The target is an archaeal DUF59 domain-containing protein: MNKQEILRILEKIYDPEHPVSVVEMGIVEEDDIEIGEKVRVRFKPTSPFCPMGALIGVVIKYGLEKALNQEVDVEVKPGTHVNESMVNSMMKDRKRYEEIINRLISSGQMERFVKL

The starting binder is a nanobody: EVQLVESGGGVVQPGGSLRLSCAASGFTISDYSMYWYRQAAGIERELIASIAPNGYTYYVDSVKGRFTISRDNSENTMYLQMNSLRAEDTGLYYCAKRVATFDVNSPDPPSLTDVWGQGTLVTVSS

Predicted structure:
């Protein structure tokens, strides 16, 4: 598994506000991907005040974990969002994360953002 | 109070150019995703271009290469430069500010709603 495979998956994960992938928008760049024993991806919301910052993180994590069939660490790129600590804490809490993705799936909204 | 005022519409011949303006008040335009929509008679409004807070621009295929979205933050104004105009570009042009919400602690789904201007009419005819 290499960064190009991760980028190809990310090209099918879309920004909530624009009909464009998180890669094309510059939300995730190649240098934001770390491949070790576990994949880690950092993302940069389009503004520090983006109210969709948590949504973007959840959508990226869900899409990557589904495509790779393994756990992926997703976090806000340091210093790029006012709610960085809250979003990162939520993403690391498996129970909270699963509650949020279940809401998005059951409401039919996840399929708008993740088109694997 | 959030307000958007479009201007710059008019009558132009095919192949001509127009520049539309969207003057914003009550918010800082560069902090939000901003949109241009077009509505031809008898048709629903359609997205034609957008600009994200980070400066990324999106265009639908029918205007790509002919239209350019931009903003001037010192004037708090968004623009649409329209070149090589065609008859099918005739319509009422609206700018919009997107209001987006998502609360991780709420059962409510993500919400995307737009605040609209009144529109400015563009007529492309010989």
């Amino acid at each position: 598994m290499n960064k190009q495979e991760i980028l190809r998956i990310l090209e099918k994960i879309y920004d909530p506000e624009h009909p464009v992938s998180v890669v094309e928008m510059g939300i995730v760049e190649e240098d934001d991907i770390e491949i070790g024993e576990k994949v880690r991806v950092r993302f940069k919301p389009t503004s520090p005040f983006c109210p969709m910052g948590a949504l973007i993180g959840v959508v990226i994590k869900y899409g990557l974990e589904k495509a790779l069939n393994q756990e992926v660490d997703v976090e806000v790129k340091p210093g790029t969002h006012v709610n960085e600590s809250m979003v990162n804490s939520m993403m690391k809490d498996r129970k909270r994360y699963e509650e949020i993705i279940n809401r998005l799936i059951s409401s039919g909204q996840m399929e708008r953002f993740v088109k694997l | 109070e959030v307000q958007l005022v479009e201007s710059g519409g008019g009558v132009v011949q095919p192949g001509g150019s127009l520049r539309l303006s969207c003057a914003a008040s009550g918010f800082t335009i560069s902090d939000y995703s901003m949109y241009w929509y077009r509505q031809a008679a008898g048709i629903e409004r359609e997205l034609i271009a957008s600009i994200a807070p980070n400066g990324y621009t999106y265009y639908v295929d029918s205007v790509k290469g002919r239209f350019t979205i931009s903003r001037d933050n010192s004037e708090n104004t968004m623009y649409l430069q329209m070149n090589s105009l065609r008859a099918e570009d005739t319509g009422l042009y609206y700018c919009a500010k997107r209001v987006a919400t998502f609360d991780v602690n709420s059962p409510d789904p993500p919400s995307l709603t737009d605040v609209w201007g009144q529109g400015t009419l563009v007529t492309v005819s010989s």

The site combines loops and helices. Target E17 and H18 sit on a loop surrounded by the nanobody's three CDRs, while CDR2 also covers target P19, V20, M25 and T46. CDR3 extends across a helical surface where hydrophobic target residues L55, I100 and L104 lie alongside R96, R103 and Q109.

Numbering is sequential along each chain, with no antibody scheme applied. All structures and binding outcomes here are computed, not measured.

## Round 1: Y56->E

Binder Y56, in CDR2, lies against target V20, E24 and M25 and hydrogen bonds to E24. With glutamate there, predicted binding is about the same, and the starting design remains the incumbent. Only the M25 contact survives, suggesting that the ring and its hydrogen bond add little.

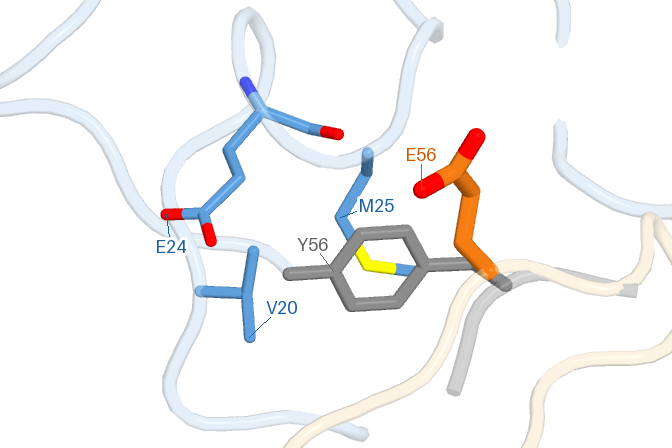
Y56->E beside target V20, E24 and M25, with the old side chain gray, the new one orange and target residues blue. In every panel, a dashed line is a polar contact in that particular model; a bond that most other predictions lack is treated as absent in the text.

## Round 2: V104->P

In CDR3, binder V104 touches target I100, and its backbone hydrogen bonds to target R103. Proline ranks about level and is not kept. It meets target M86 and M90 instead, with a backbone bond to R96, while binder F102 leaves target I100. This looks like an even exchange of contacts.

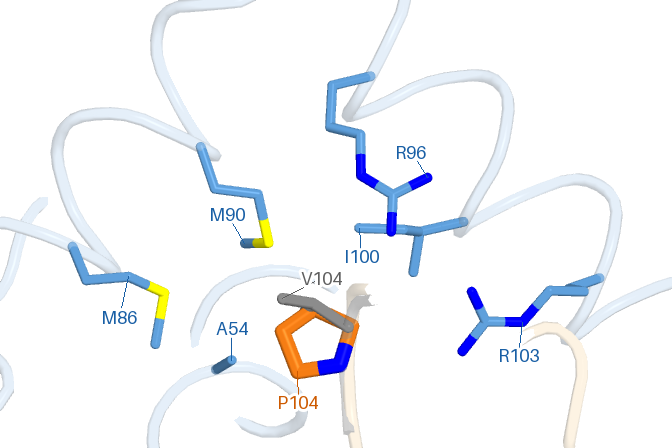
V104->P with target M86, M90, R96, I100 and R103.

## Round 3: A52->Y

Binder A52, in CDR2, rests its methyl group on target H18. Tyrosine is expected to hurt, so alanine stays. The new ring hydrogen bonds to H18 and reaches target M25, so the contacts alone don't explain the loss. Fitting that much bulk beside the histidine may carry a cost.

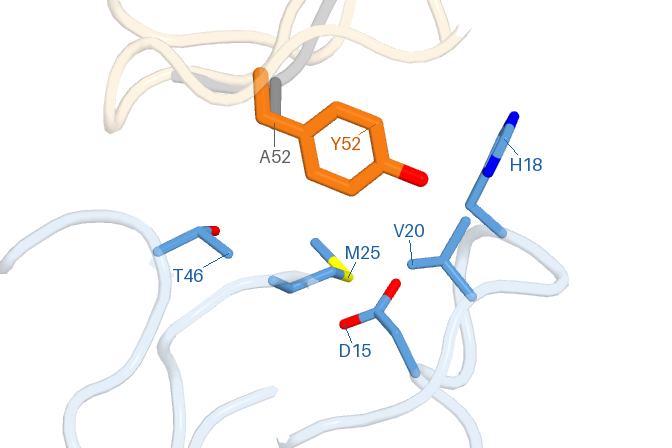
A52->Y with target H18, V20, M25 and T46.

## Round 4: D103->N and P110->K

Both changes fall in CDR3, where the backbone of D103 bonds to target R103 and P110 sits against target L55, L104 and Q109. The pair is predicted to diminish binding and is dropped. Neither new residue holds a steady contact, and binder Y35 and R98 lose interactions with the target's E17–H18 loop. A charged lysine probably suits the leucine patch poorly, though its effect isn't isolated.

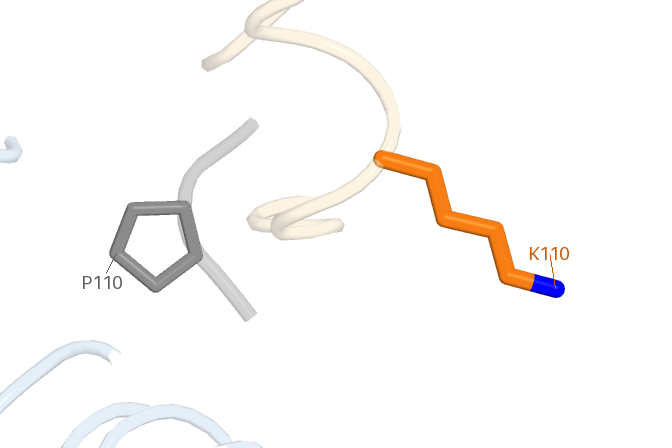
P110->K with the old binder overlaid on the new pose, and no target residue near enough to draw.

## Round 5: L112->I

Binder L112, late in CDR3, only grazes target P16, E17 and M52. Isoleucine leaves predicted binding essentially unchanged and is not adopted. It just brushes P16, and rearranging a loosely engaged aliphatic side chain seems to matter little.

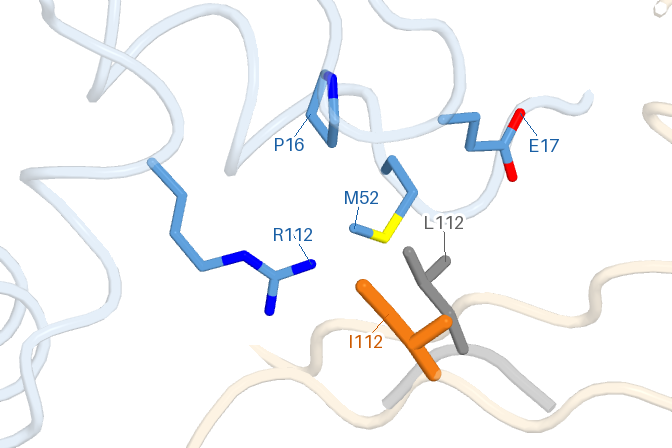
L112->I near target P16, E17 and M52.

## Round 6: S33->P and P110->I

Binder S33, in CDR1, hydrogen bonds to target E17 and H18, while binder P110 lies on the leucine patch. Together the changes rank worse, and the incumbent stands. I110 keeps proline's contacts and adds target F113 and a backbone bond to target Q109. P33, however, makes neither of serine's hydrogen bonds, and binder R98 loses its bond to the E17 backbone. Those polar losses may outweigh any gain at 110.

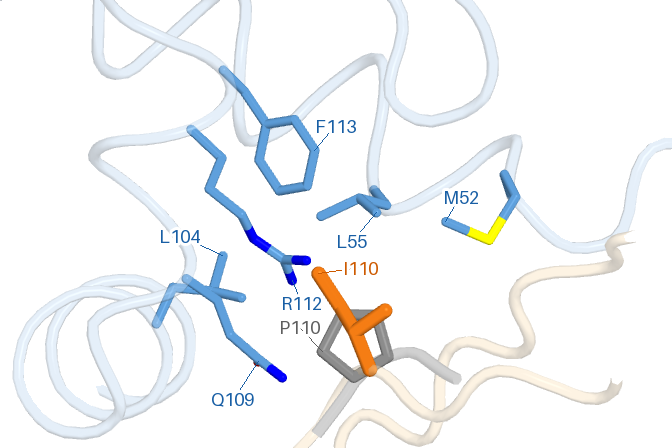
P110->I among target L55, L104, Q109 and F113.

## Round 7: V104->I

This change adds a carbon to binder V104, which contacts target I100 and R103. Predicted affinity holds about steady, so valine remains. Isoleucine retains both contacts and adds target M86 and a backbone bond to target R96, apparently for no net benefit.

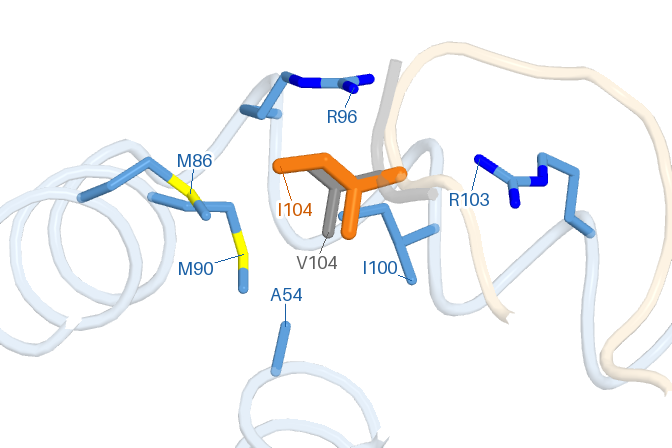
V104->I with target M86, R96, I100 and R103.

## Round 8: P110->V

Binder P110, against target L55, L104 and Q109, now changes alone. Valine is expected to enhance affinity, and this design becomes the incumbent. V110 trades target L104 for F113 and forms a backbone hydrogen bond to Q109. Other CDR3 contacts shift too, with F102 reaching target M52 and P109 meeting target R103.

Unlike proline, valine has a backbone NH to donate, so it plausibly allows the new bond while keeping the patch covered. Isoleucine makes similar contacts in round 6, which casts suspicion on S33->P there.

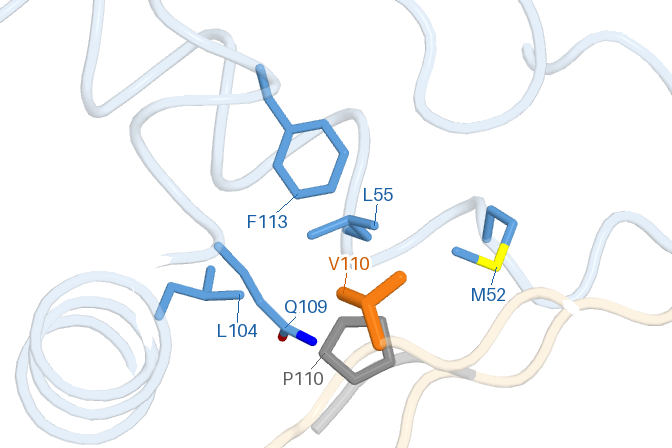
P110->V among target M52, L55, L104, Q109 and F113.

## Round 9: R98->K and D108->K

In CDR3, R98 hydrogen bonds to the backbone of target E17, and D108 skims target S107 and Q109. Predicted binding is weaker with the two lysines, and neither is kept. K108 gains a backbone bond to target R103, but K98 hardly reaches E17, and binder F102 comes off target M52 and A54. Losing arginine's guanidinium group may unsettle the loop, though the charge reversal at 108 could also be responsible.

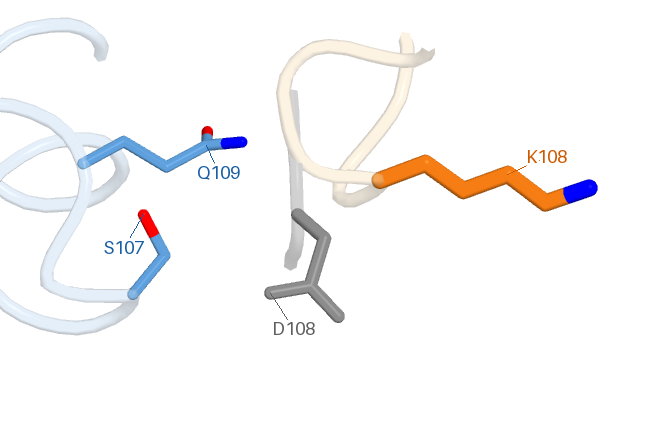
D108->K near target S107 and Q109.

## Round 10: V110->Q

Binder V110 contacts target L55, Q109 and F113. Glutamine ranks worse, so valine stays. The backbone bond to Q109 persists, and the side chain lies against target M52, L55 and F113. The likely penalty is placing a polar amide among such hydrophobic neighbours.

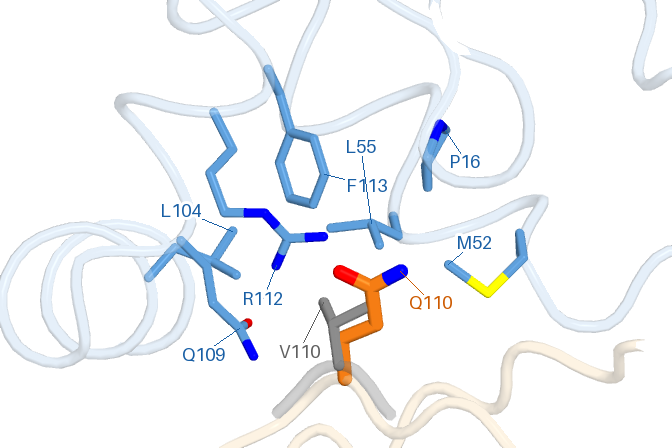
V110->Q among target M52, L55, Q109 and F113.

## Round 11: Y35->W and S106->D

Binder Y35, in CDR1, bonds to the backbone of target E17 and leans on H18, while S106 in CDR3 scarcely meets target R103. The pair is expected to make little difference and is not carried forward. W35 rests against E17 and H18 without the hydrogen bond, binder S33 and A52 lose their H18 contacts, and D106 stays peripheral. The larger ring may make up for what it displaces.

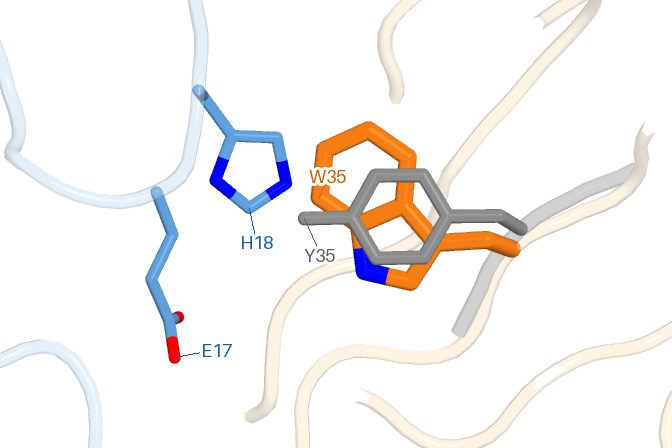
Y35->W beside target E17 and H18.

## Round 12: S50->N and I51->T

In CDR2, S50 hydrogen bonds to target H18, which I51 only brushes. The double change is expected to reduce affinity and is discarded. N50 still bonds to H18 and also presses against it, but binder Y35 loses its contact with that ring, and T51 remains marginal. Crowding by the larger asparagine is a reasonable guess.

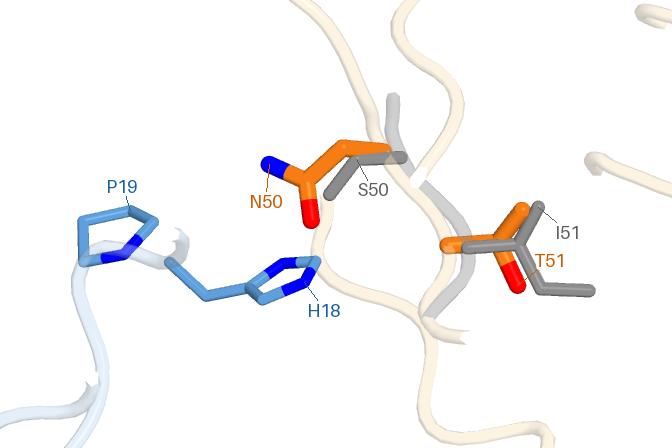
S50->N and I51->T near target H18 and P19.

## Round 13: A100->S and V104->P

Binder A100, in CDR3, touches target E17 and M52, and binder V104 touches target I100. The pair is predicted to boost binding, and both changes enter the incumbent. S100 hydrogen bonds to E17 while staying on M52. P104 lies against target R96 and I100 with a backbone bond to R103, and binder N105 switches its hydrogen bond from target R103 to R96.

Since proline alone is neutral in round 2, the new hydroxyl beside E17 is the likelier contributor. The background differs, however, and the two may cooperate.

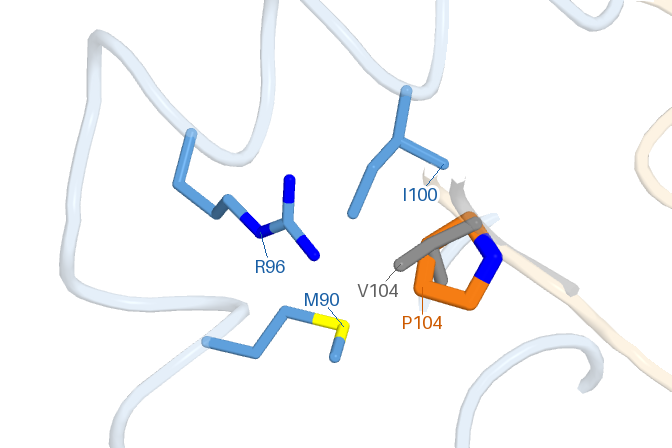
V104->P with target M90, R96 and I100.

## Round 14: Y35->H and I51->S

Binder Y35 engages the target's E17 backbone and H18, while binder I51 has only a glancing contact with H18. These changes are expected to hurt and are left behind. H35 barely reaches either target residue, S51 stays at the margin, and binder S50 loses its bond to H18. Histidine may be too small to fill a space that tyrosine or tryptophan can span.

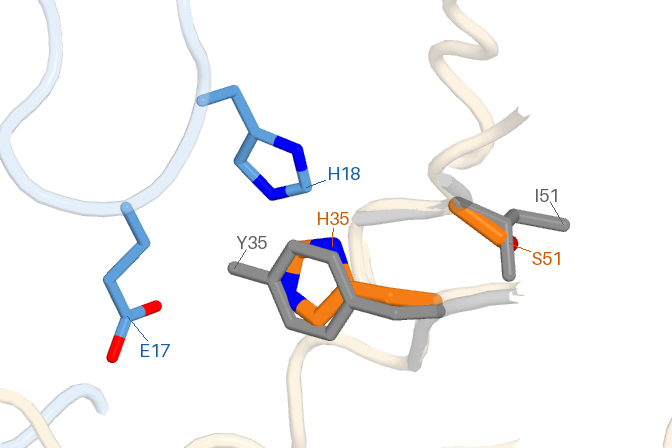
Y35->H and I51->S near target E17 and H18.

## Round 15: Y56->K and L112->Y

Binder Y56 covers target V20, E24 and M25, and binder L112 sits loosely by target P16, E17 and M52. Predicted binding is stronger with both changed, giving a new incumbent. K56 keeps only the M25 contact, while Y112 hydrogen bonds to the backbone of P16.

Tyrosine offers reach and a hydroxyl that leucine and isoleucine lack. Lysine might also suit the nearby acidic E24, although no direct bond appears. Either change could account for the gain.

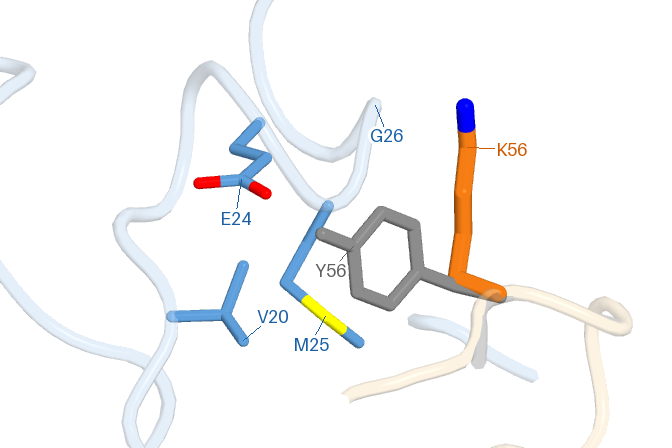
Y56->K beside target V20, E24, M25 and G26.

## Round 16: I51->N

Binder I51, at the fringe of target H18, now changes alone. Asparagine ranks about the same, and the incumbent keeps isoleucine. N51 is just as detached, and this tolerance of a polar residue points toward S50->N and Y35->H as the costly changes in rounds 12 and 14.

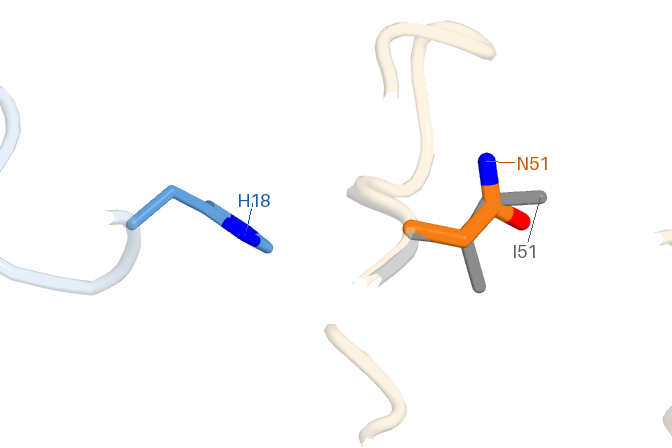
I51->N near target H18.

## What this target wants

The best design carries Y56->K, A100->S, V104->P, P110->V and L112->Y. It ranks far better than the start, and its interface is predicted with confidence.

Its sequence is: EVQLVESGGGVVQPGGSLRLSCAASGFTISDYSMYWYRQAAGIERELIASIAPNGKTYYVDSVKGRFTISRDNSENTMYLQMNSLRAEDTGLYYCAKRVSTFDPNSPDPVSYTDVWGQGTLVTVSS

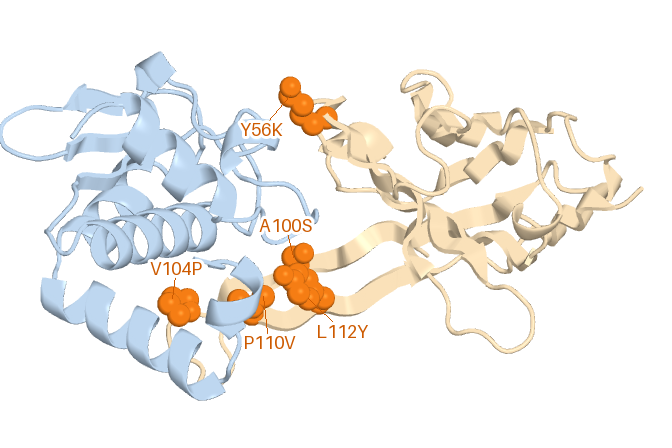
The whole final complex, with the target pale blue, the binder pale orange and side chains that differ from the start as orange spheres.

Around target E17 and H18, the predictions favor small hydrogen-bonding side chains: serines at binder positions 33, 50 and 100, supported by a small A52 and a large aromatic at 35. Binder P53, N54 and Y58 hold the adjoining target loops throughout the comparison of start and finish, though no round tests them.

On the helical side, the predictions favor hydrophobic cover with backbone hydrogen bonds. The clearest case is valine at binder 110, against target L55 and F113 and bonded to Q109, with the untested binder F102 covering the neighbouring surface. Binder Y112, reaching the target P16 backbone, is favored in combination with K56. Binder positions 51, 56 and 104 appear tolerant of substitution.

The predictions argue against bulk at binder 52 and polar or charged side chains at 110. Less certainly, because the changes come in pairs, they also disfavor proline at 33, histidine at 35, asparagine at 50, and lysines at 98 and 108 together.